Designing a minibinder for a clan AA aspartic protease

The surface this binder covers is a patch of strands and loops on a clan AA aspartic protease from Armatimonas sp., whose sequence here may be just one domain. The patch offers exposed backbone, hydrophobic side chains and charges of both signs.

Target sequence: MRISGSVSALSAEVTLSLVLSAGNRRDVAFVVDTGFLGALALPEADLERLGWRVFGQTEATLADGSSCTTLVYEARVAWGEGVLRVAALAMGDRPLLGTALLEECHLGIDFTEGGTVQITPLTR

Starting binder, 65 residues: MRLLMTLYLNEEYLRNAADFFGIDAEDVIRKGIVKARVVTERGKVLLVIITQLGPDRFKAEIFEQ

Co-folded model of the target and the binder:
């Protein structure tokens, strides 16, 4: 499994293939955010269009230290040869990929314009 | 054990979350609390505790072992 992307304006982005409720797939660019401890965060308007069901509400801590209550969706993402079901928090203005999904992965980033971003499994 | 997430649920959300974790939502309503061991698709073992807080209010606490 290898997930790839690039750096633009010092933002490290990768493309994930989301599996929609209808079964079709949609490629979405995510900003890799090692300070976000969840799996995924997406703007609520984006989540409303993907057809995933809502699990409930949770309290999330924002980058400025404040907290908010946000909806949590059952996201489905292609990962390796399978599909993972993970929590996606309805927050922010850009899709984020957090450390819960990066667990047991190597993240490589060349921080220059057009530099490579790669996520690969750690060998065990 | 580390707490990963707390979900606040109405009955509709309870049914979605319980279905996801393989928990019978009616057991939560009937017993007021259910604890379950859940193995994720990546092999991680979670402890999921769902507690009824009121007639249409529940919480689910998800712990990593």
């Amino acid at each position: 499994m290898r997930i790839s992307g690039s750096v633009s304006a010092l933002s490290a982005e990768v493309t994930l293939s989301l599996v929609l409720s209808a079964g079709n797939r949609r490629d979405v660019a995510f900003v890799v955010d090692t300070g976000f401890l969840g799996a995924l965060a997406l703007p609520e308007a984006d989540l409303e269009r993907l057809g995933w069901r809502v699990f409930g509400q949770t309290e999330a801590t924002l980058a400025d230290g404040s907290s908010c209550t946000t909806l949590v969706y059952e996201a489905r993402v292609a990962w390796g040869e399978g599909v993972l079901r993970v929590a996606a928090l309805a927050m922010g203005d850009r899709p984020l990929l957090g450390t819960a999904l990066l667990e047991e992965c190597h993240l490589g980033i060349d921080f220059t314009e057009g530099g490579t971003v790669q996520i690969t499994p750690l060998t065990r | 054990m580390r707490l990963l997430m707390t979900l606040y649920l109405n009955e509709e959300y309870l049914r979605n979350a319980a279905d996801f974790f393989g928990i019978d939502a009616e057991d939560v309503i009937r017993k007021g609390i259910v604890k379950a061991r859940v193995v994720t698709e990546r092999g991680k073992v979670l402890l999921v505790i769902i507690t009824q807080l009121g007639p249409d209010r529940f919480k689910a606490e998800i712990f990593e072992q």

The structures and binding effects described here may be plausible, but all are computed, not measured. Each trial makes replacements in the best design so far and is judged against it, and only improvements are carried forward. Replacements are always in the binder, and target residues are labelled as such.

Trial 1. Q: Y8 pairs backbone to backbone with target Q57, while V45 has no lasting contact. Is the binder with Y8F+V45I predicted to be weaker or stronger? A: Neither, so the starting design stays. F8 keeps the hydrogen bond, presumably because it does not involve the side chain.

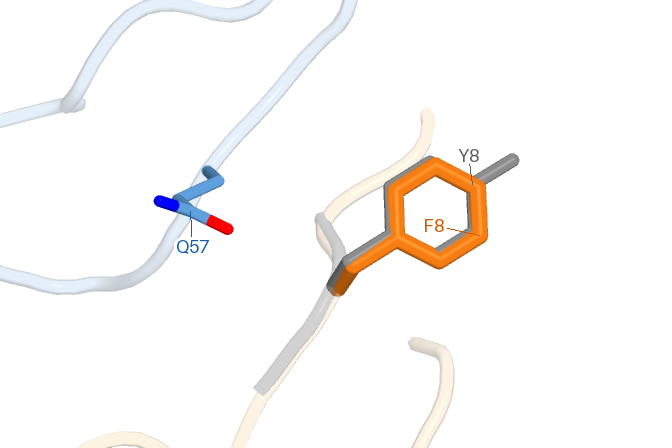
Y8F beside target Q57, with the old side chain gray, the new one orange and target residues blue. Each close-up shows one of several predicted models, with close polar atoms joined by dashes; only those that persist from model to model count as bonds in the text.

Trial 2. Q: Y13, in the binder's first helix, rests against target V54, F55, G56 and L71. Does Y13W impair predicted binding? A: No, it improves it, and W13 is carried forward. Tryptophan keeps those contacts and also reaches target Q57, so its larger ring system probably covers the patch more fully.

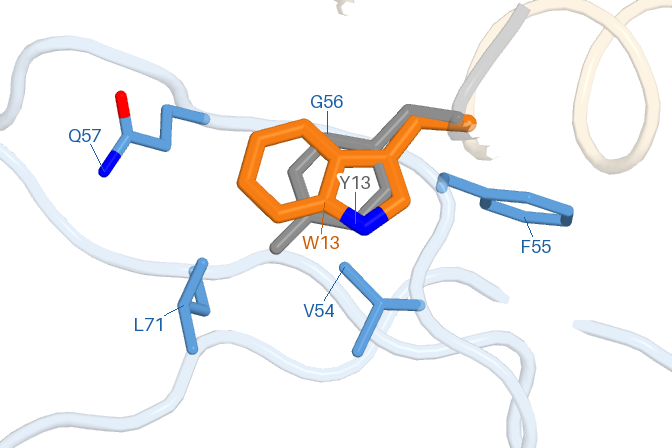
Y13W with target V54, F55, G56, Q57 and L71.

Trial 3. Q: M5, in the first strand, only grazes target T58, V72, A87 and L89. Does M5S leave modelled binding better or worse? A: Worse. Serine retains just a faint touch on target T58, suggesting that even methionine's light hydrophobic contacts are useful.

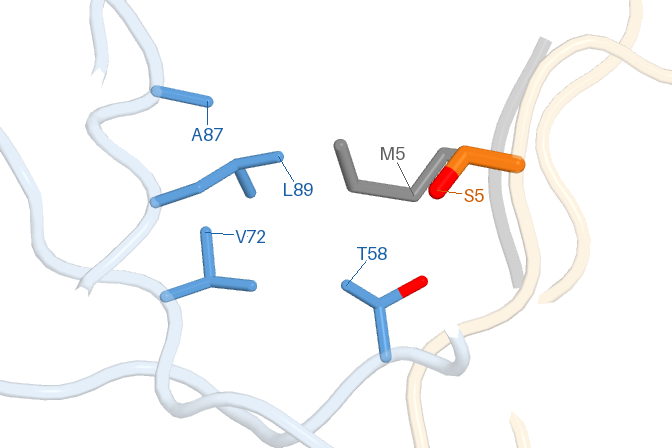
M5S with target T58, V72, A87 and L89.

Trial 4. Q: L7, on the same strand, lies against target V72. What would you expect L7H to do to binding, if anything? A: Probably weaken it greatly. Histidine touches target F55 as well as V72, but its polar ring may be poorly suited to these hydrophobic neighbours.

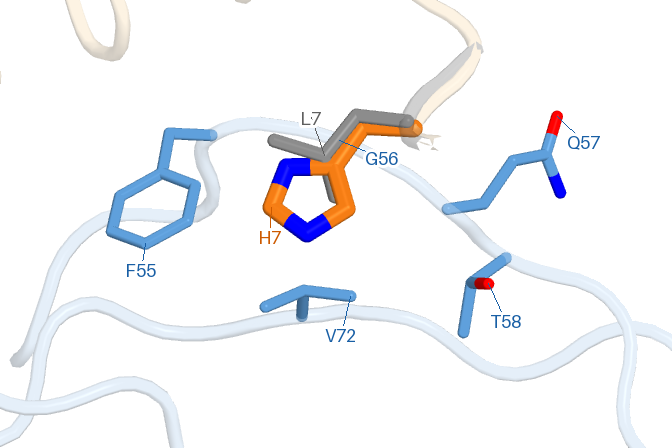
L7H with target F55, G56, Q57, T58 and V72.

Trial 5. Q: Helix residue F20 contacts target F55, E74 and R85, and E64, in the fourth strand, sits near the like charge of target E103. Is predicted binding weaker or stronger with F20Y+E64R? A: Stronger, and both replacements are kept. Y20 adds a hydrogen bond to the backbone of target R85. R64 forms a salt bridge with target E103, while binder K44 switches to target E104. Either the added bond or the change from repulsion to attraction could explain the gain.

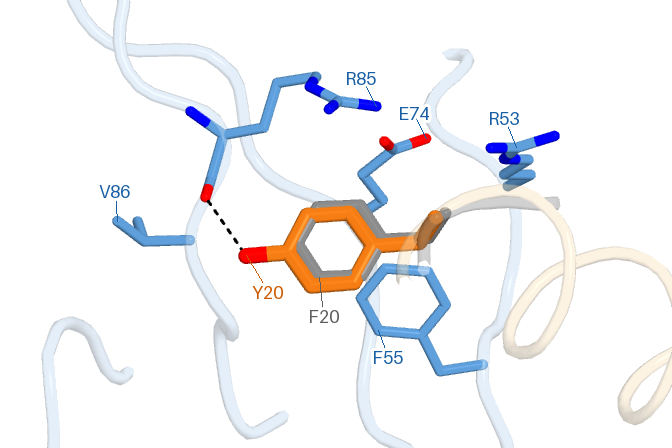
F20Y with target F55, E74 and R85.

Trial 6. Q: Y20 now touches target F55, E74 and R85, bonding to the backbone of the last. Does Y20R impair modelled binding? A: No, it is left about intact, and Y20 stays. Arginine still lies against target F55 and R85 and forms a salt bridge with target E74. That gain may be offset by the lost hydrogen bond and repulsion from target R85.

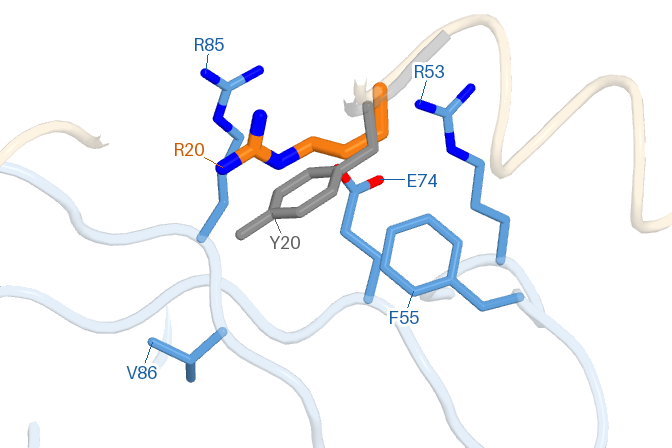
Y20R with target F55, E74 and R85.

Trial 7. Q: L7 touches target G56 and V72; helix residue N16 touches target R53 and bonds to the V54 backbone; Y20 meets target F55, E74 and R85. Does L7M+N16E+Y20E leave predicted binding better or worse? A: Far worse. M7 shifts to target F55, both glutamates pair with target R53, and E20 also pairs with target R85. These salt bridges may not repay losing the backbone bond at position 16 and placing an acid beside target E74.

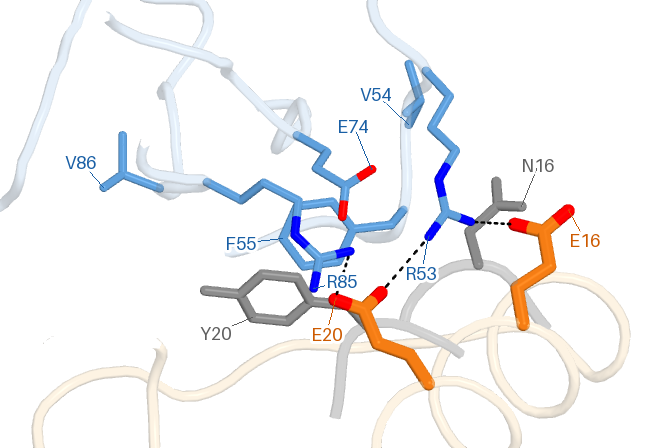
Y20E and N16E with target R53, V54, E74 and R85.

Trial 8. Q: Y8 pairs with the backbone of target Q57, L9 brushes target F55 and G56, and helix residue A17 hardly reaches target F55. What would you expect Y8H+L9M+A17L to do to binding? A: Probably strengthen it, and all three replacements are carried forward. H8 and M9 contact the target as their predecessors do, while L17 settles against target F55. That added hydrophobic contact is a plausible cause, although it is not tested alone.

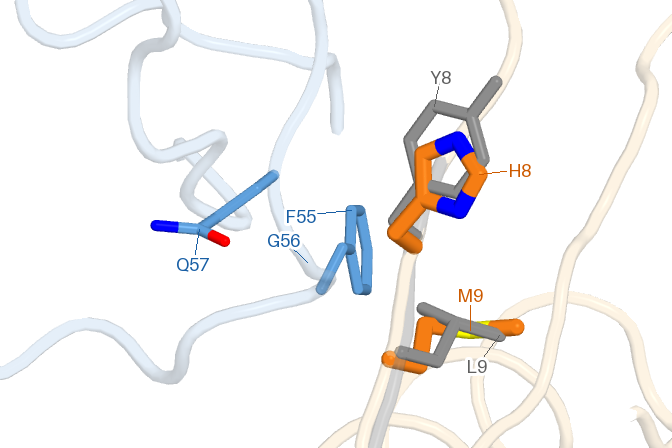
Y8H and L9M with target F55, G56 and Q57.

Trial 9. Q: H8 holds the backbone pairing with target Q57, and K44, in the third strand, again forms a salt bridge with target E103. Is the binder with H8L+K44Y modelled as weaker or stronger? A: Much weaker. It cannot be placed reliably on the target, so there are no new contacts to explain the result. Removing lysine's charge may contribute.

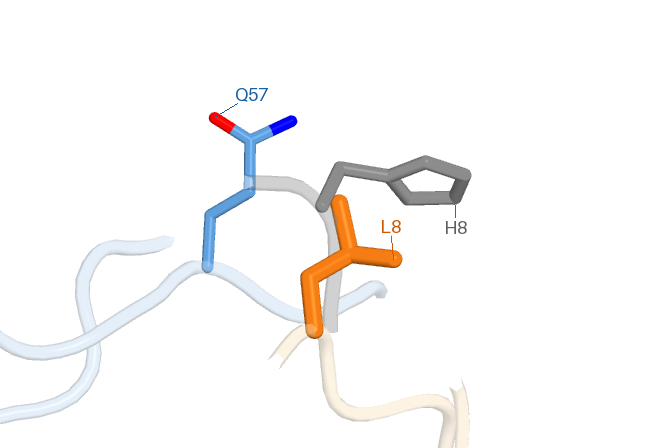
H8L with target Q57.

Trial 10. Q: W13 spans target V54 through Q57 and L71, and Y20 meets target F55, E74 and R85. Does W13F+Y20D impair predicted binding? A: Yes, severely. F13 no longer reaches target Q57 or L71. D20 forms salt bridges with target R53 and R85 but sits near the negative target E74. Reduced coverage and charge repulsion may both matter.

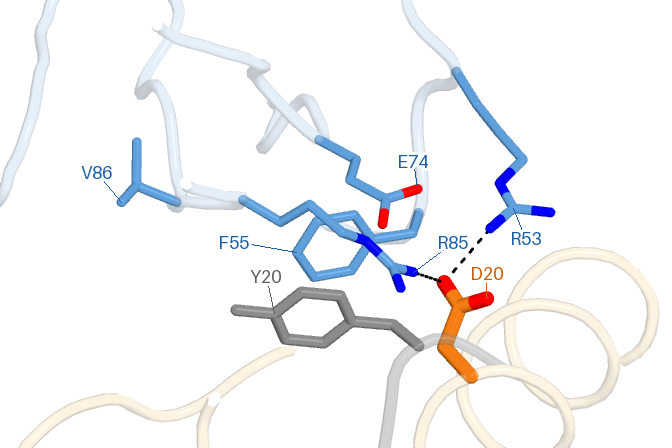
Y20D with target R53, E74 and R85.

Trial 11. Q: T6, in the first strand, makes a backbone hydrogen bond to target T58, and Y20 lies against target F55, E74 and R85. Does T6N+Y20H leave computed binding better or worse? A: Neither; it looks about equal, and the pair is not adopted. N6 keeps the backbone bond. H20 touches target F55 and R85 and hydrogen bonds to target E74 and R85, so this polar ring seems a fair substitute for tyrosine.

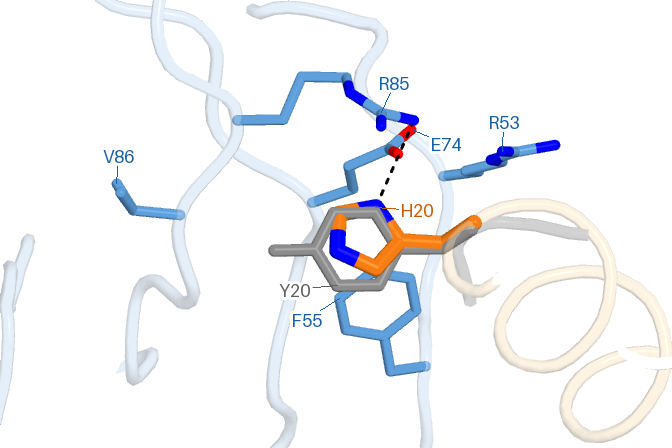
Y20H with target F55, E74 and R85.

Trial 12. Q: L17 and Y20 both lean on target F55, with Y20 also reaching target E74 and R85. What would you expect L17F+Y20Q to do to binding? A: Probably weaken it. Both new residues keep the same neighbours, but binder loop residues E41 and R42 lose their bonds to the backbone of target R85 and E103, respectively. The new shapes may shift how the binder sits.

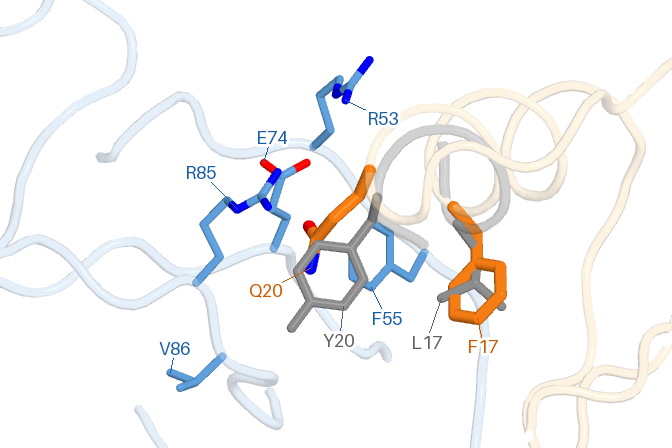
Y20Q and L17F with target F55, E74 and R85.

Trial 13. Q: L7 touches target G56 and V72, while N16 touches target R53 and bonds to the V54 backbone. Is predicted binding weaker or stronger with L7M+N16M? A: Much weaker. M7 contacts target F55 and V72. M16 stays against target R53 but loses the hydrogen bond, a possible cause shared with trial 7.

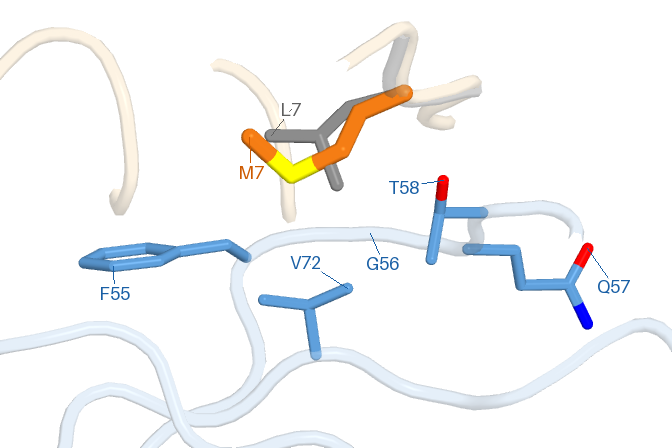
L7M with target F55, G56 and V72.

Trial 14. Q: N16 bonds to the backbone of target V54, and E41 holds target R85 by both its backbone and its charge. Does N16R+E41D impair modelled binding? A: Yes, greatly. No dependable bound arrangement emerges, so contacts cannot supply a reason. The longer arginine and shorter aspartate might each miss a backbone partner.

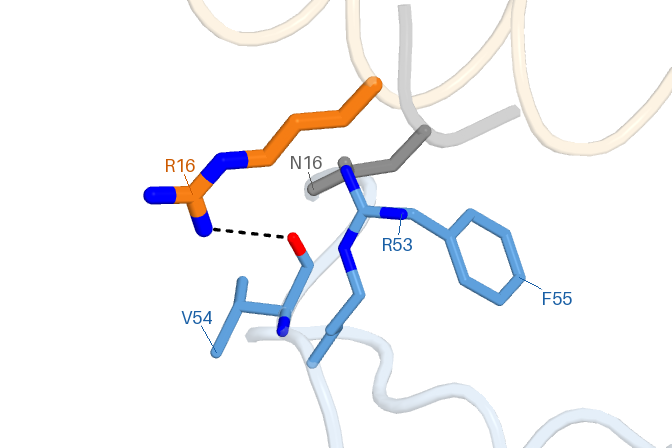
N16R with target R53, V54 and F55.

Trial 15. Q: W13 covers target V54 through Q57 and L71; Y20 meets target F55, E74 and R85; R42 touches target L84 and L101 and bonds to the backbone of target A100, L101 and E103. Does W13N+Y20V+R42Q leave predicted binding better or worse? A: Worse. N13 bonds to the backbone of target V54 but covers less surface, V20 lacks tyrosine's hydrogen bond, and Q42 keeps only target L84. Any of these losses could contribute.

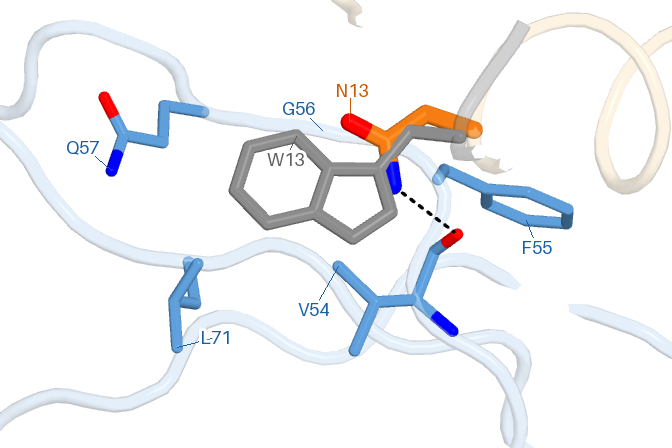
W13N with target V54, F55, G56, Q57 and L71.

Trial 16. Q: L7 rests on target G56 and V72, and W13 on target V54 through Q57 and L71. What would you expect L7T+W13L to do to binding? A: Probably weaken it sharply. T7 trades leucine's contacts for a hydrogen bond to the backbone of target Q57, and L13 falls short of target Q57 and L71. The new bond apparently cannot make up for the lost packing.

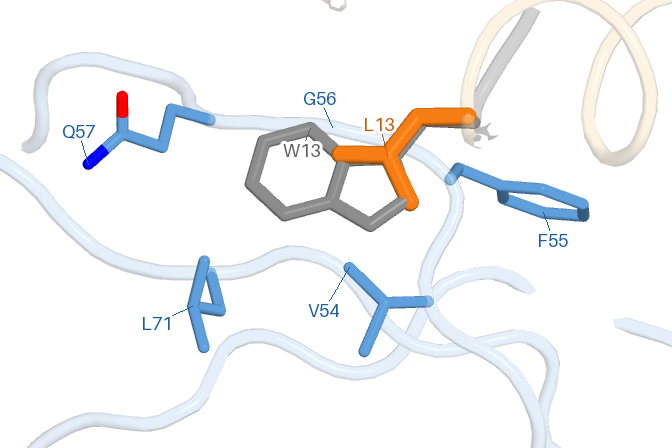
W13L with target V54, F55, G56, Q57 and L71.

Trial 17. Q: L7 sits against target G56 and V72. Is the binder with L7M alone predicted to be weaker or stronger? A: Neither, so L7 stays. Methionine contacts target F55, Q57 and V72 and seems to fill the same hydrophobic role. This points to the accompanying replacements in trials 7 and 13, most directly N16M, as the likelier source of those losses.

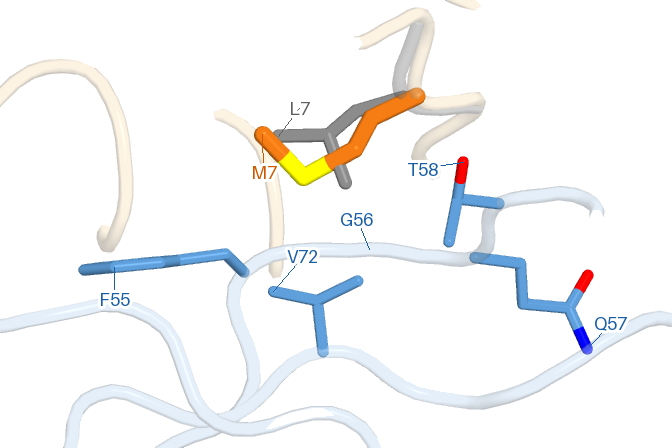
L7M with target F55, G56, Q57 and V72.

Trial 18. Q: L17 contacts target F55, and R64 forms a salt bridge with target E103. Does L17W+R64H impair computed binding? A: Yes, by a wide margin. W17 still touches target F55, but H64 has no stable partner, and binder M5, D19 and Y20 each lose some packing. The missing salt bridge, crowding by tryptophan or both may be responsible.

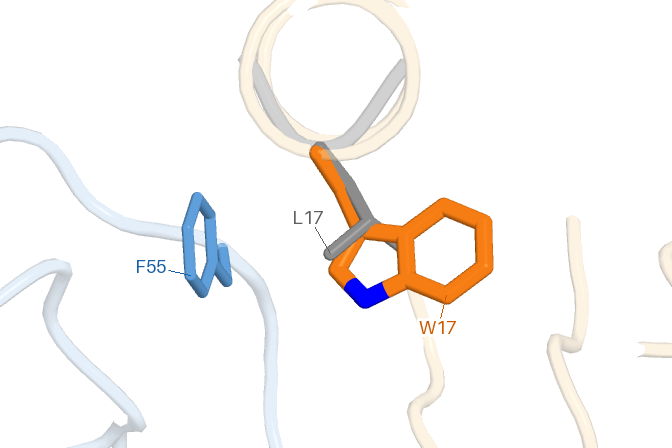
L17W with target F55.

Trial 19. Q: Y20 touches target F55, E74 and R85. Both Y20 and E41 bond to the backbone of target R85, and E41 also pairs with its charge. Does Y20L+E41M leave predicted binding better or worse? A: Worse. L20 touches target F55 and R85, while M41 lies along target G82, V83 and L84. These nonpolar side chains give up the hydrogen bonds and salt bridge, which probably outweighs the new packing.

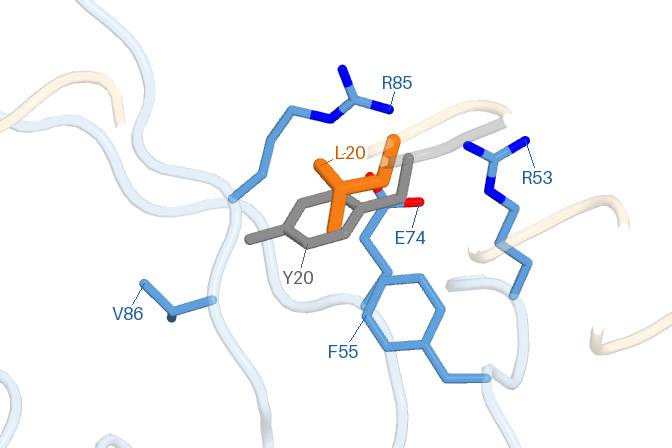
Y20L with target F55, E74 and R85.

The best design overall comes from trial 8 and carries Y8H+L9M+Y13W+A17L+F20Y+E64R. It is predicted to bind far better than the starting design, and its interface is modelled with confidence.

Final binder: MRLLMTLHMNEEWLRNLADYFGIDAEDVIRKGIVKARVVTERGKVLLVIITQLGPDRFKAEIFRQ

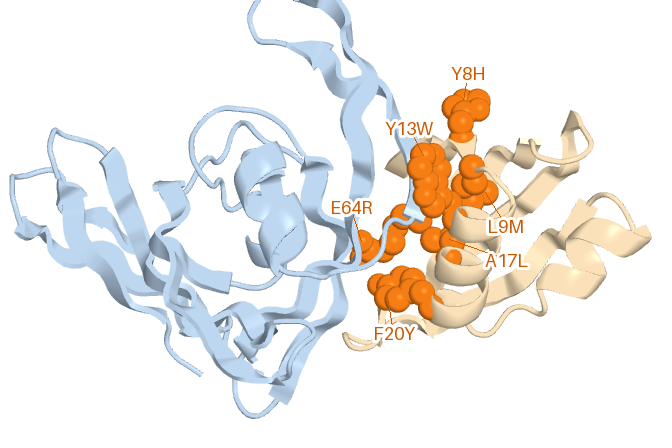
The final complex, with the target pale blue, the binder pale orange and side chains that differ from the start as orange spheres.

Against this target, the predictions favor a first strand that bonds through its backbone at positions 6 and 8 to target T58 and Q57. Those two positions accept some variety, while positions 5 and 7, near target V72, prefer hydrophobic side chains: methionine at 5, and leucine or methionine at 7.

Along the helix, they favor covering target F55 and its neighbours with tryptophan at 13, leucine at 17 and tyrosine at 20, where arginine or histidine does about as well. Only tryptophan's benefit is shown in isolation. Asparagine at 16 appears worth keeping for its bond to the backbone of target V54. Elsewhere, the favored design sets glutamate at 41 against target R85, arginine at 42 against the backbone around target L101, and positive side chains at 44 and 64 near target E103.

The predictions argue most directly against serine at 5 and histidine at 7. With less certainty, because the replacements come in groups, they also discourage shrinking position 13, replacing N16, putting bulky rings at 17 or acids at 20, and removing the charges at 41, 42, 44 and 64.